Researcher: The target, a DUF503 domain-containing protein from Anaerolineaceae, ends in a phenylalanine, an aromatic ring at the tip of its last strand. Its sequence is: MPTIGLLVIHIHLPHSLSLKQKRSLLKSLLNRLRKEFNISVAEIGLNDHWQESLIACAVVCNDCAFATHSLQKVHTFIENQFPNLPILDHRIECF

The starting design, a 64-residue minibinder, is: MTDFEKLLEKVLEVARRVEKKDAMRVLLDAVANIESGEMTGTEAFEKALRELEELEKERKARNN

Here is the predicted structure of the unmutated complex.
Amino acid sequence: MPTIGLLVIHIHLPHSLSLKQKRSLLKSLLNRLRKEFNISVAEIGLNDHWQESLIACAVVCNDCAFATHSLQKVHTFIENQFPNLPILDHRIECF
Amino acid sequence: MTDFEKLLEKVLEVARRVEKKDAMRVLLDAVANIESGEMTGTEAFEKALRELEELEKERKARNN
């Protein structure tokens, strides 16, 4: 049975000094995530904050365990490849 | 908890109470609409909540 996995990430951008700079940093992150993973990804909240963002990643998989594993890889990838964008909190949900 | 976080929590709560296919469609559409720039996060998730609440009402009526 197909399942949607949803990862919501609260990201801090401590070096961002403007919305334009935040937008540039997020564009780099989101483009890299799309390249590395087969996911839909977008900033879903805190759009007007210079130094914080809520990002959602969505994946369609055959089951929740596989979806959860895939999304944990996304979380780990961000931690390893974007240490300049610390993750403040995250959650994974299946539907 | 911010207003957006409350909205998101409510969306996810209602999504668990509707048919899986409906939750999947509504949530994927919400993220896609934000990704394309068609909607803000608030707009997309407010729309998603309205749709999910309608689907929840329809499910309860069928199960009655």

Modeller: Every structure and outcome here is computed, and none comes from a binding experiment. The starting design has no reliable pose on the target. Each mutant is compared with the parent sequence, meaning the best design up to that point.

Researcher: F4V, in the binder's first helix, would impair recognition of the target. True?

Modeller: Not true; predicted recognition improves greatly. A pose emerges with V4 against the target's I44, a natural pairing of hydrophobic side chains. With no earlier pose to compare, the reason for so large a gain is unclear. This mutant becomes the parent sequence.

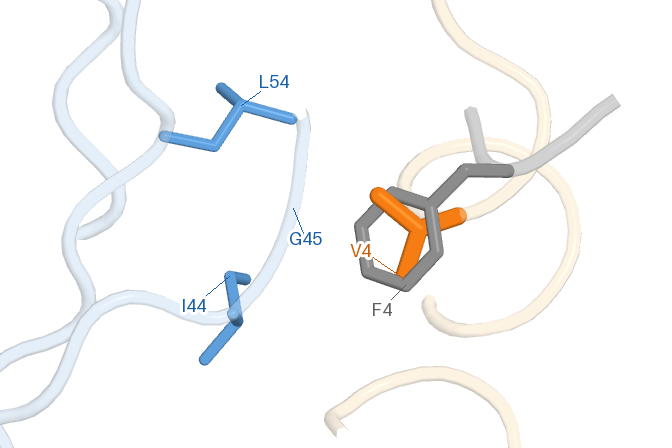
F4V beside target I44, G45 and L54, with the old side chain gray, the new one orange and the target's residues blue. Only one of the repeated predictions is pictured each time, with dashes for its possible hydrogen bonds; the text follows the consensus of the predictions, so the two can differ.

Researcher: Is T2M/R16I/T42M favourable or unfavourable for binding?

Modeller: Very unfavourable in the prediction, which no longer settles on a pose. In the parent sequence, T2 rests on target L46, T42 grazes I44, and R16 touches F95 and forms a salt bridge with E93. Isoleucine cannot pair with that acid, a plausible cost, though the swaps cannot be separated.

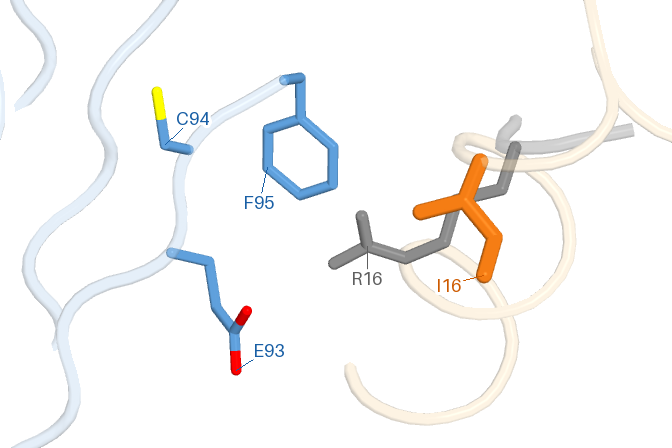
R16I with target E93, C94 and F95.

Researcher: Is R16F/K20Q/E35W harmful or helpful?

Modeller: Very harmful, going by the prediction, and the pose becomes uncertain. Binder K20 normally lies against target M1 and F95 and hydrogen-bonds to the backbone of P2. Binder E35 pairs with target R34, touches S40 and bonds to the backbone of V41. Aromatic rings at 16 and 35 cannot make either salt bridge, which may explain the loss.

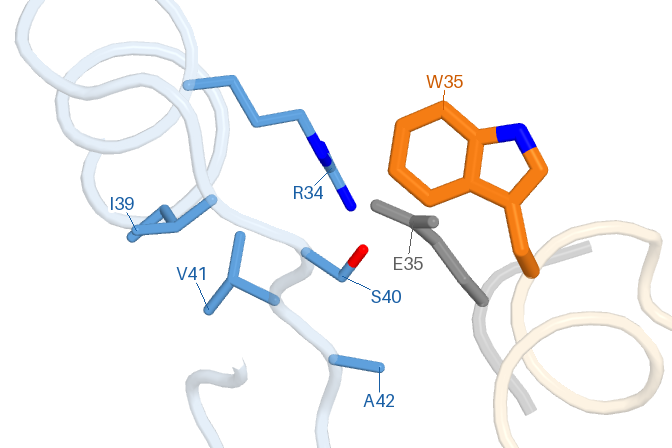
E35W, laid onto the earlier design's pose, with target R34, S40 and V41.

Researcher: Would T2S/K20P/M24R likely compromise the binder's hold?

Modeller: Yes, the predicted hold is far weaker. S2 only brushes target L46, and P20 keeps none of the lysine's contacts; proline also tends to disturb helices. Where M24 covers target P2, T3 and I4, R24 bonds to P2's backbone and lies on I4 and F95, putting a charge beside hydrophobic groups. Any of these could contribute.

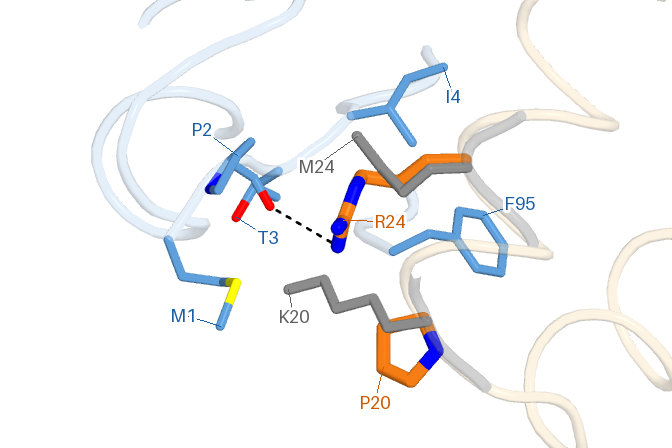
M24R and K20P with target M1, P2, I4 and F95.

Researcher: Rank M24A/A32R/I34V against the parent sequence: which binds more strongly?

Modeller: The mutant is predicted to be far stronger, and all three swaps carry forward. They sit in the second helix. A24 keeps only target I4 from the methionine's contacts, R32 hydrogen-bonds to S40 where alanine has no steady partner, and V34 adds A42 to the isoleucine's contact with I44. Binder V31 also reaches S40. Smaller side chains may let the helix sit closer to the target's strands, but no swap can be credited alone.

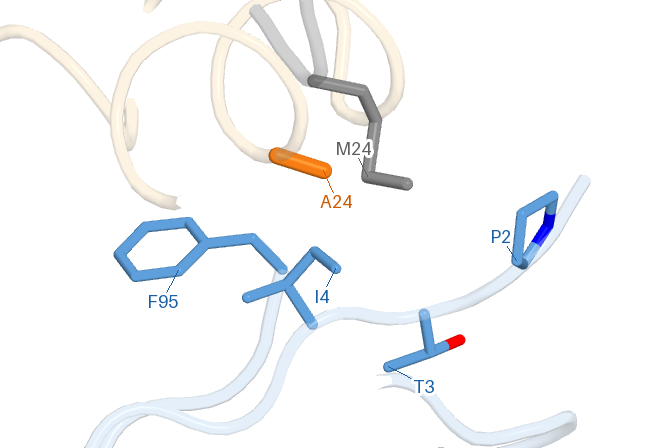
M24A with target P2, T3, I4 and F95.

Researcher: Does V4Y/V34A/E35N compromise recognition?

Modeller: Yes, predicted recognition suffers badly. Position 4 shifts from target G45 to L46. A34 only skims A42 and E43, giving up the valine's packing on I44. N35 still hydrogen-bonds to target R34, but the salt bridge and the bond to V41's backbone disappear, as does binder R32's bond to S40. Shorter side chains seem to loosen this end of the helix.

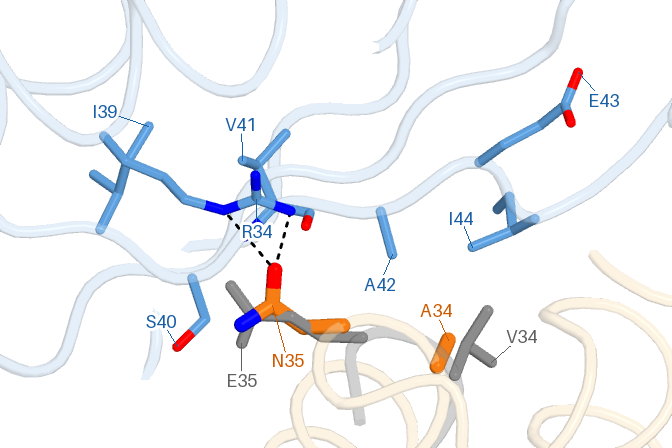
E35N and V34A with target R34, V41, A42 and I44.

Researcher: V4F/E5Q/R59L would impair recognition. True?

Modeller: Not true; predicted recognition improves, making this the parent sequence. F4 spans target I44, G45 and L54, whereas valine by now touches only G45. Q5 settles on L54, which the glutamate merely brushes along with H10. Position 59 has no steady target contact either way. Broader hydrophobic cover may help, although the swaps come together. Phenylalanine is the starting residue at 4, so its value apparently depends on the rest of the binder.

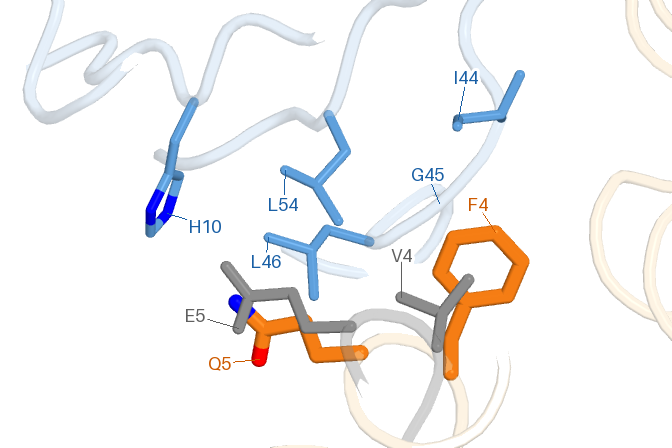
V4F and E5Q with target H10, I44, G45 and L54.

Researcher: Is L8F/A15Y/G41F favourable or unfavourable?

Modeller: Strongly unfavourable as modelled, with no dependable pose. In the parent sequence, L8 fits against target V8 and I44, A15 meets F95, and G41 in the third helix just reaches I44. Adding rings at all these sites probably crowds the interface or the binder's own core.

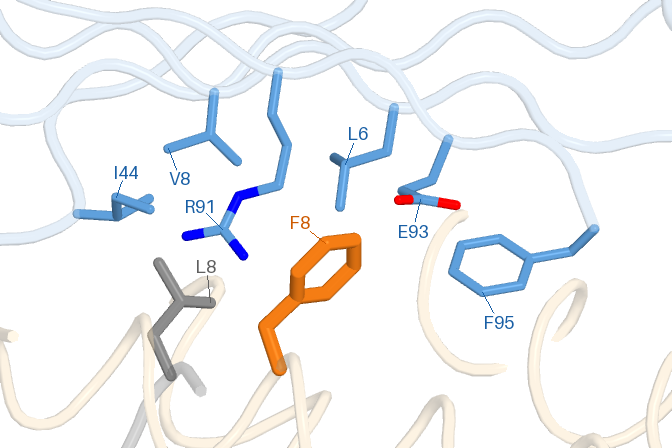
L8F with target L6, V8, I44 and F95.

Researcher: Is Q5Y harmful or helpful?

Modeller: Harmful, the prediction suggests. Y5 keeps the glutamine's contact with target L54, adds L46 and hydrogen-bonds to H10, while binder T2 loses L46. The ring may displace its neighbour, but the contacts don't fully explain the decline.

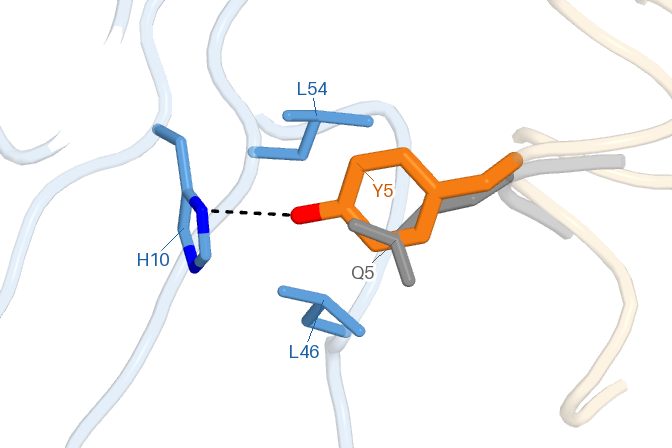
Q5Y with target H10, L46 and L54.

Researcher: Would A24Y/V34L/G41F likely compromise the hold?

Modeller: Yes, severely in the prediction, and no trustworthy pose remains. In the parent sequence, A24 nestles against target I4 and F95, V34 against A42 and I44, and G41 lies at the fringe of I44. Every swap adds bulk, so I suspect a lack of room.

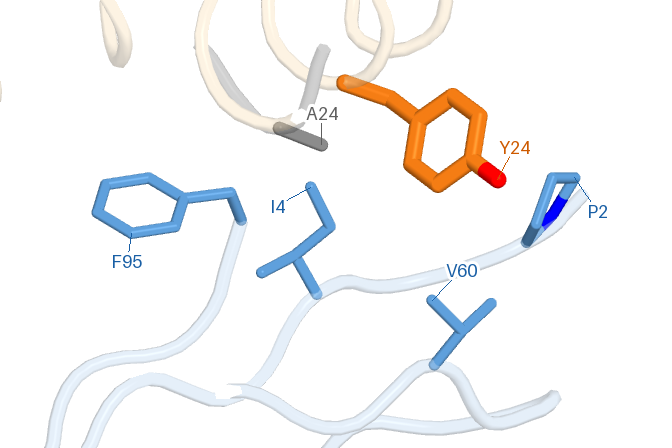
A24Y with target P2, I4, V60 and F95.

Researcher: Which binds more strongly, E9D/K21I/A23V or the parent sequence?

Modeller: The parent sequence, by a wide predicted margin. D9 keeps the salt bridge to target R91, position 21 moves from M1 to P2, and V23 still meets F95. The losses lie elsewhere: binder A24 leaves F95, L28 leaves target I4 as L27 reaches it, and E35 loses its bond to V41's backbone. That suggests a shifted second helix.

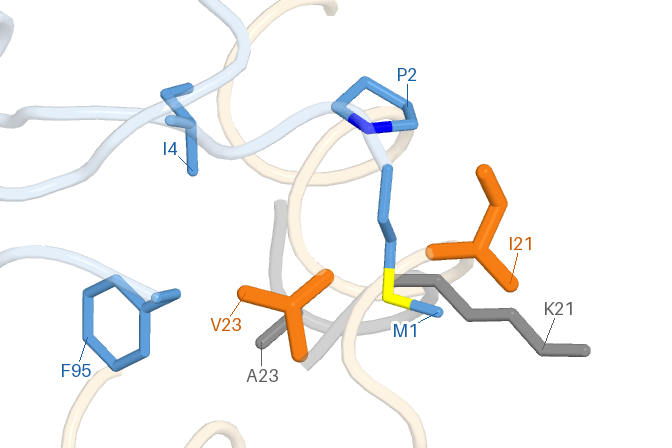
A23V and K21I with target M1, P2, I4 and F95.

Researcher: Does K20M/A24E/R32Y compromise recognition?

Modeller: Yes, heavily according to the model, which finds no convincing pose. The swaps replace the lysine lying on target F95, the alanine beside I4 and F95, and the arginine bonded to S40. An acid in the hydrophobic spot at 24 is a reasonable suspect, though it isn't tested alone.

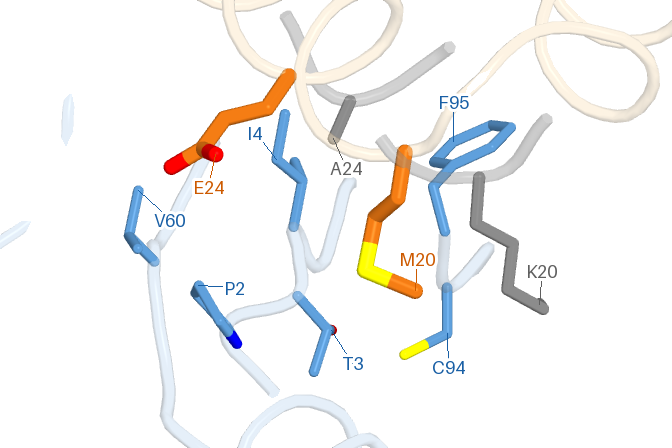
A24E and K20M with target P2, I4, V60 and F95.

Researcher: F4W/K20R/R32Y would impair recognition. True?

Modeller: True, predicted recognition is much impaired. W4 retains target L54 but loses I44 and G45, and neighbouring T2 and Q5 lose their contacts, so tryptophan may be too large. R20 keeps F95 and adds target T3, yet binder A24 leaves F95. Y32 offers nothing in place of the arginine's bond to S40.

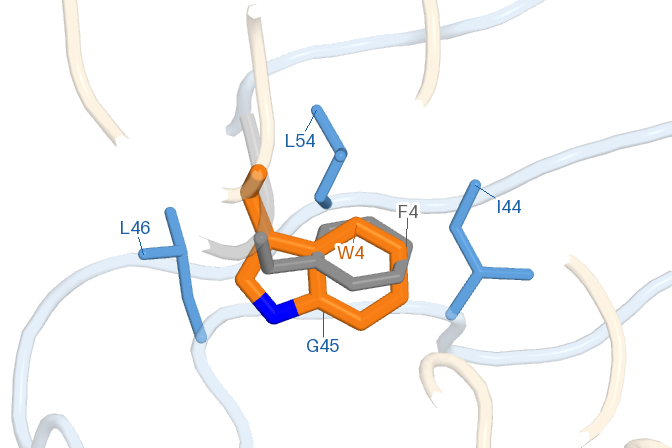
F4W with target I44, G45, L46 and L54.

Researcher: Is F4T/K20I/A23V favourable or unfavourable?

Modeller: Predicted to be very unfavourable, although each new side chain keeps its partners: T4 touches target I44, G45 and L54, while I20 and V23 touch F95. Threonine offers less hydrophobic surface, however. As in the earlier mutant containing A23V, binder A24 also loses F95 and L28 loses target I4, hinting that valine wedges the helix away.

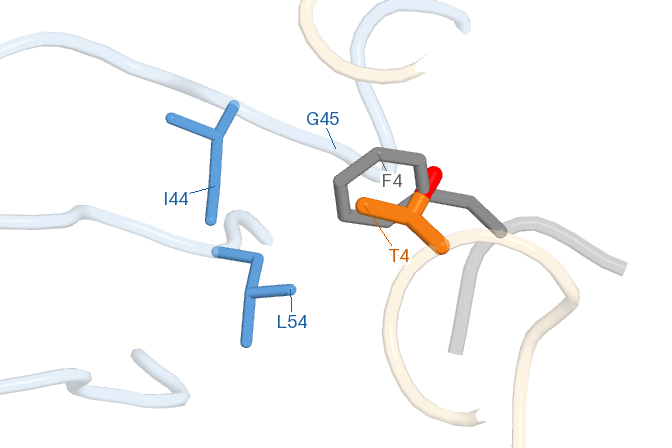
F4T with target I44, G45 and L54.

Researcher: Is Q5M harmful or helpful?

Modeller: Neither, apparently; predicted binding is about the same. M5 lies on target H10 instead of L54, perhaps an even trade for a similarly flexible side chain. The parent sequence keeps Q5.

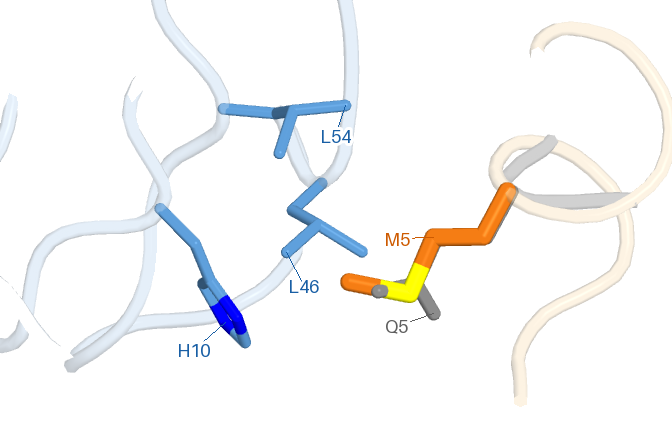
Q5M with target H10, L46 and L54.

Researcher: Would K21V likely compromise the hold?

Modeller: Yes, the hold is expected to weaken. Lysine's long side chain lies against target M1, while valine finds no steady partner, and binder A24 slips off F95. This lone swap suggests that reach matters at 21.

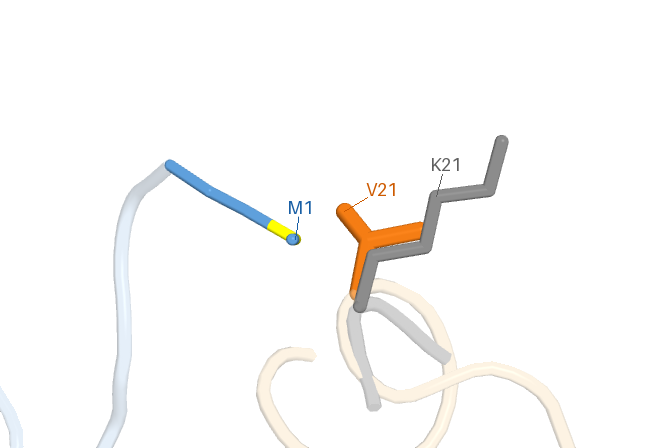
K21V with target M1.

Researcher: How does T2Y/A23L/R32T rank against the parent sequence?

Modeller: The parent sequence is predicted to bind far more strongly. Y2 keeps target L46 and adds H49 and a hydrogen bond to E52, but T32 scarcely reaches S40. L23 stays on F95, while binder A24 again loses that ring and L28 loses target I4. The gains in the opening loop seem unable to offset a disturbed second helix.

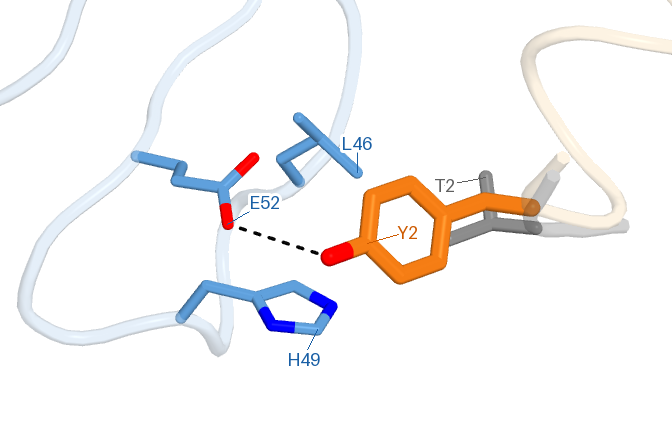
T2Y with target L46, H49 and E52.

Researcher: Does F4I compromise recognition?

Modeller: No, predicted recognition is essentially unaffected. The isoleucine keeps target G45 and L54, though it gives up I44 and binder Q5 leaves L54. An aromatic ring therefore seems optional here. The parent sequence stays as it is.

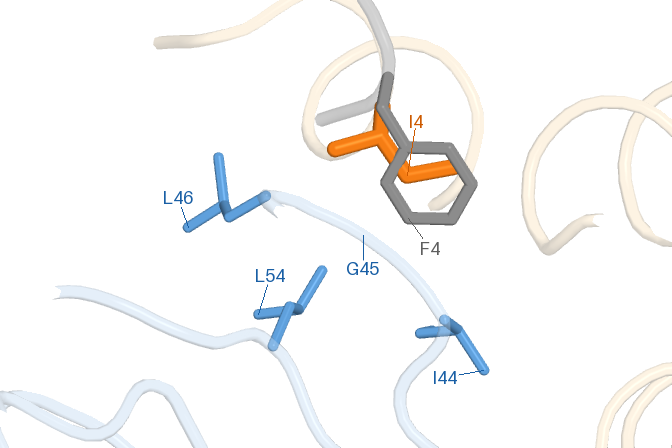
F4I with target I44, G45, L46 and L54.

Researcher: Which design is best overall?

Modeller: The one carrying E5Q/M24A/A32R/I34V/R59L relative to the start, with F4 restored. It has a confidently modelled interface and far better predicted binding than the starting design. Its sequence is: MTDFQKLLEKVLEVARRVEKKDAARVLLDAVRNVESGEMTGTEAFEKALRELEELEKELKARNN

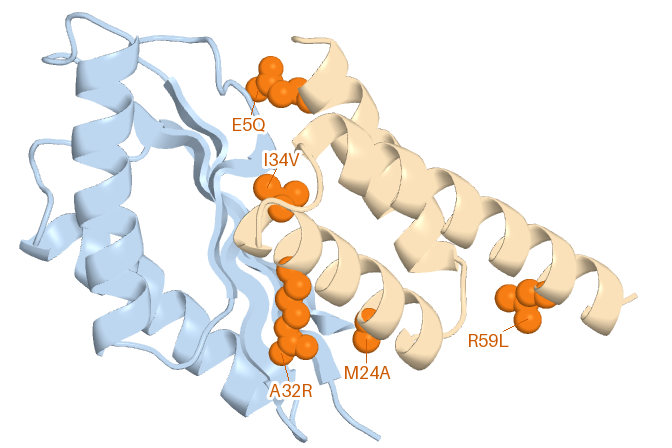
The final complex, with the target pale blue, the binder pale orange and side chains that differ from the start as orange spheres.

Researcher: What does this target want from a binder?

Modeller: The predictions favour close hydrophobic cover of its strands. Target F95 is surrounded by binder L12, A15, K20, A23, A24 and L27, with alanines favoured at 15, 23 and 24. Binder L28 covers target I4 and V60, V31 covers S40 and A58, and L8, V34 and F45 gather on I44. Position 4 suits phenylalanine or isoleucine in the final setting, 5 accepts glutamine or methionine, and 21 favours lysine's reach toward target M1.

Around that core, the favoured design pairs binder E9 with target R91, R16 with E93, R32 with S40, and E35 with R34 and the backbone of V41.

The predictions discourage tyrosine at 5 and valine at 21. Less certainly, because those swaps come in groups, they argue against added bulk at 8, 15, 23, 24 or 41, charge at 24, proline at 20, tyrosine, tryptophan or threonine at 4, and giving up the polar pairs. Extra contacts at the edge count for little in these models when the close fit around target F95 and I4 is lost.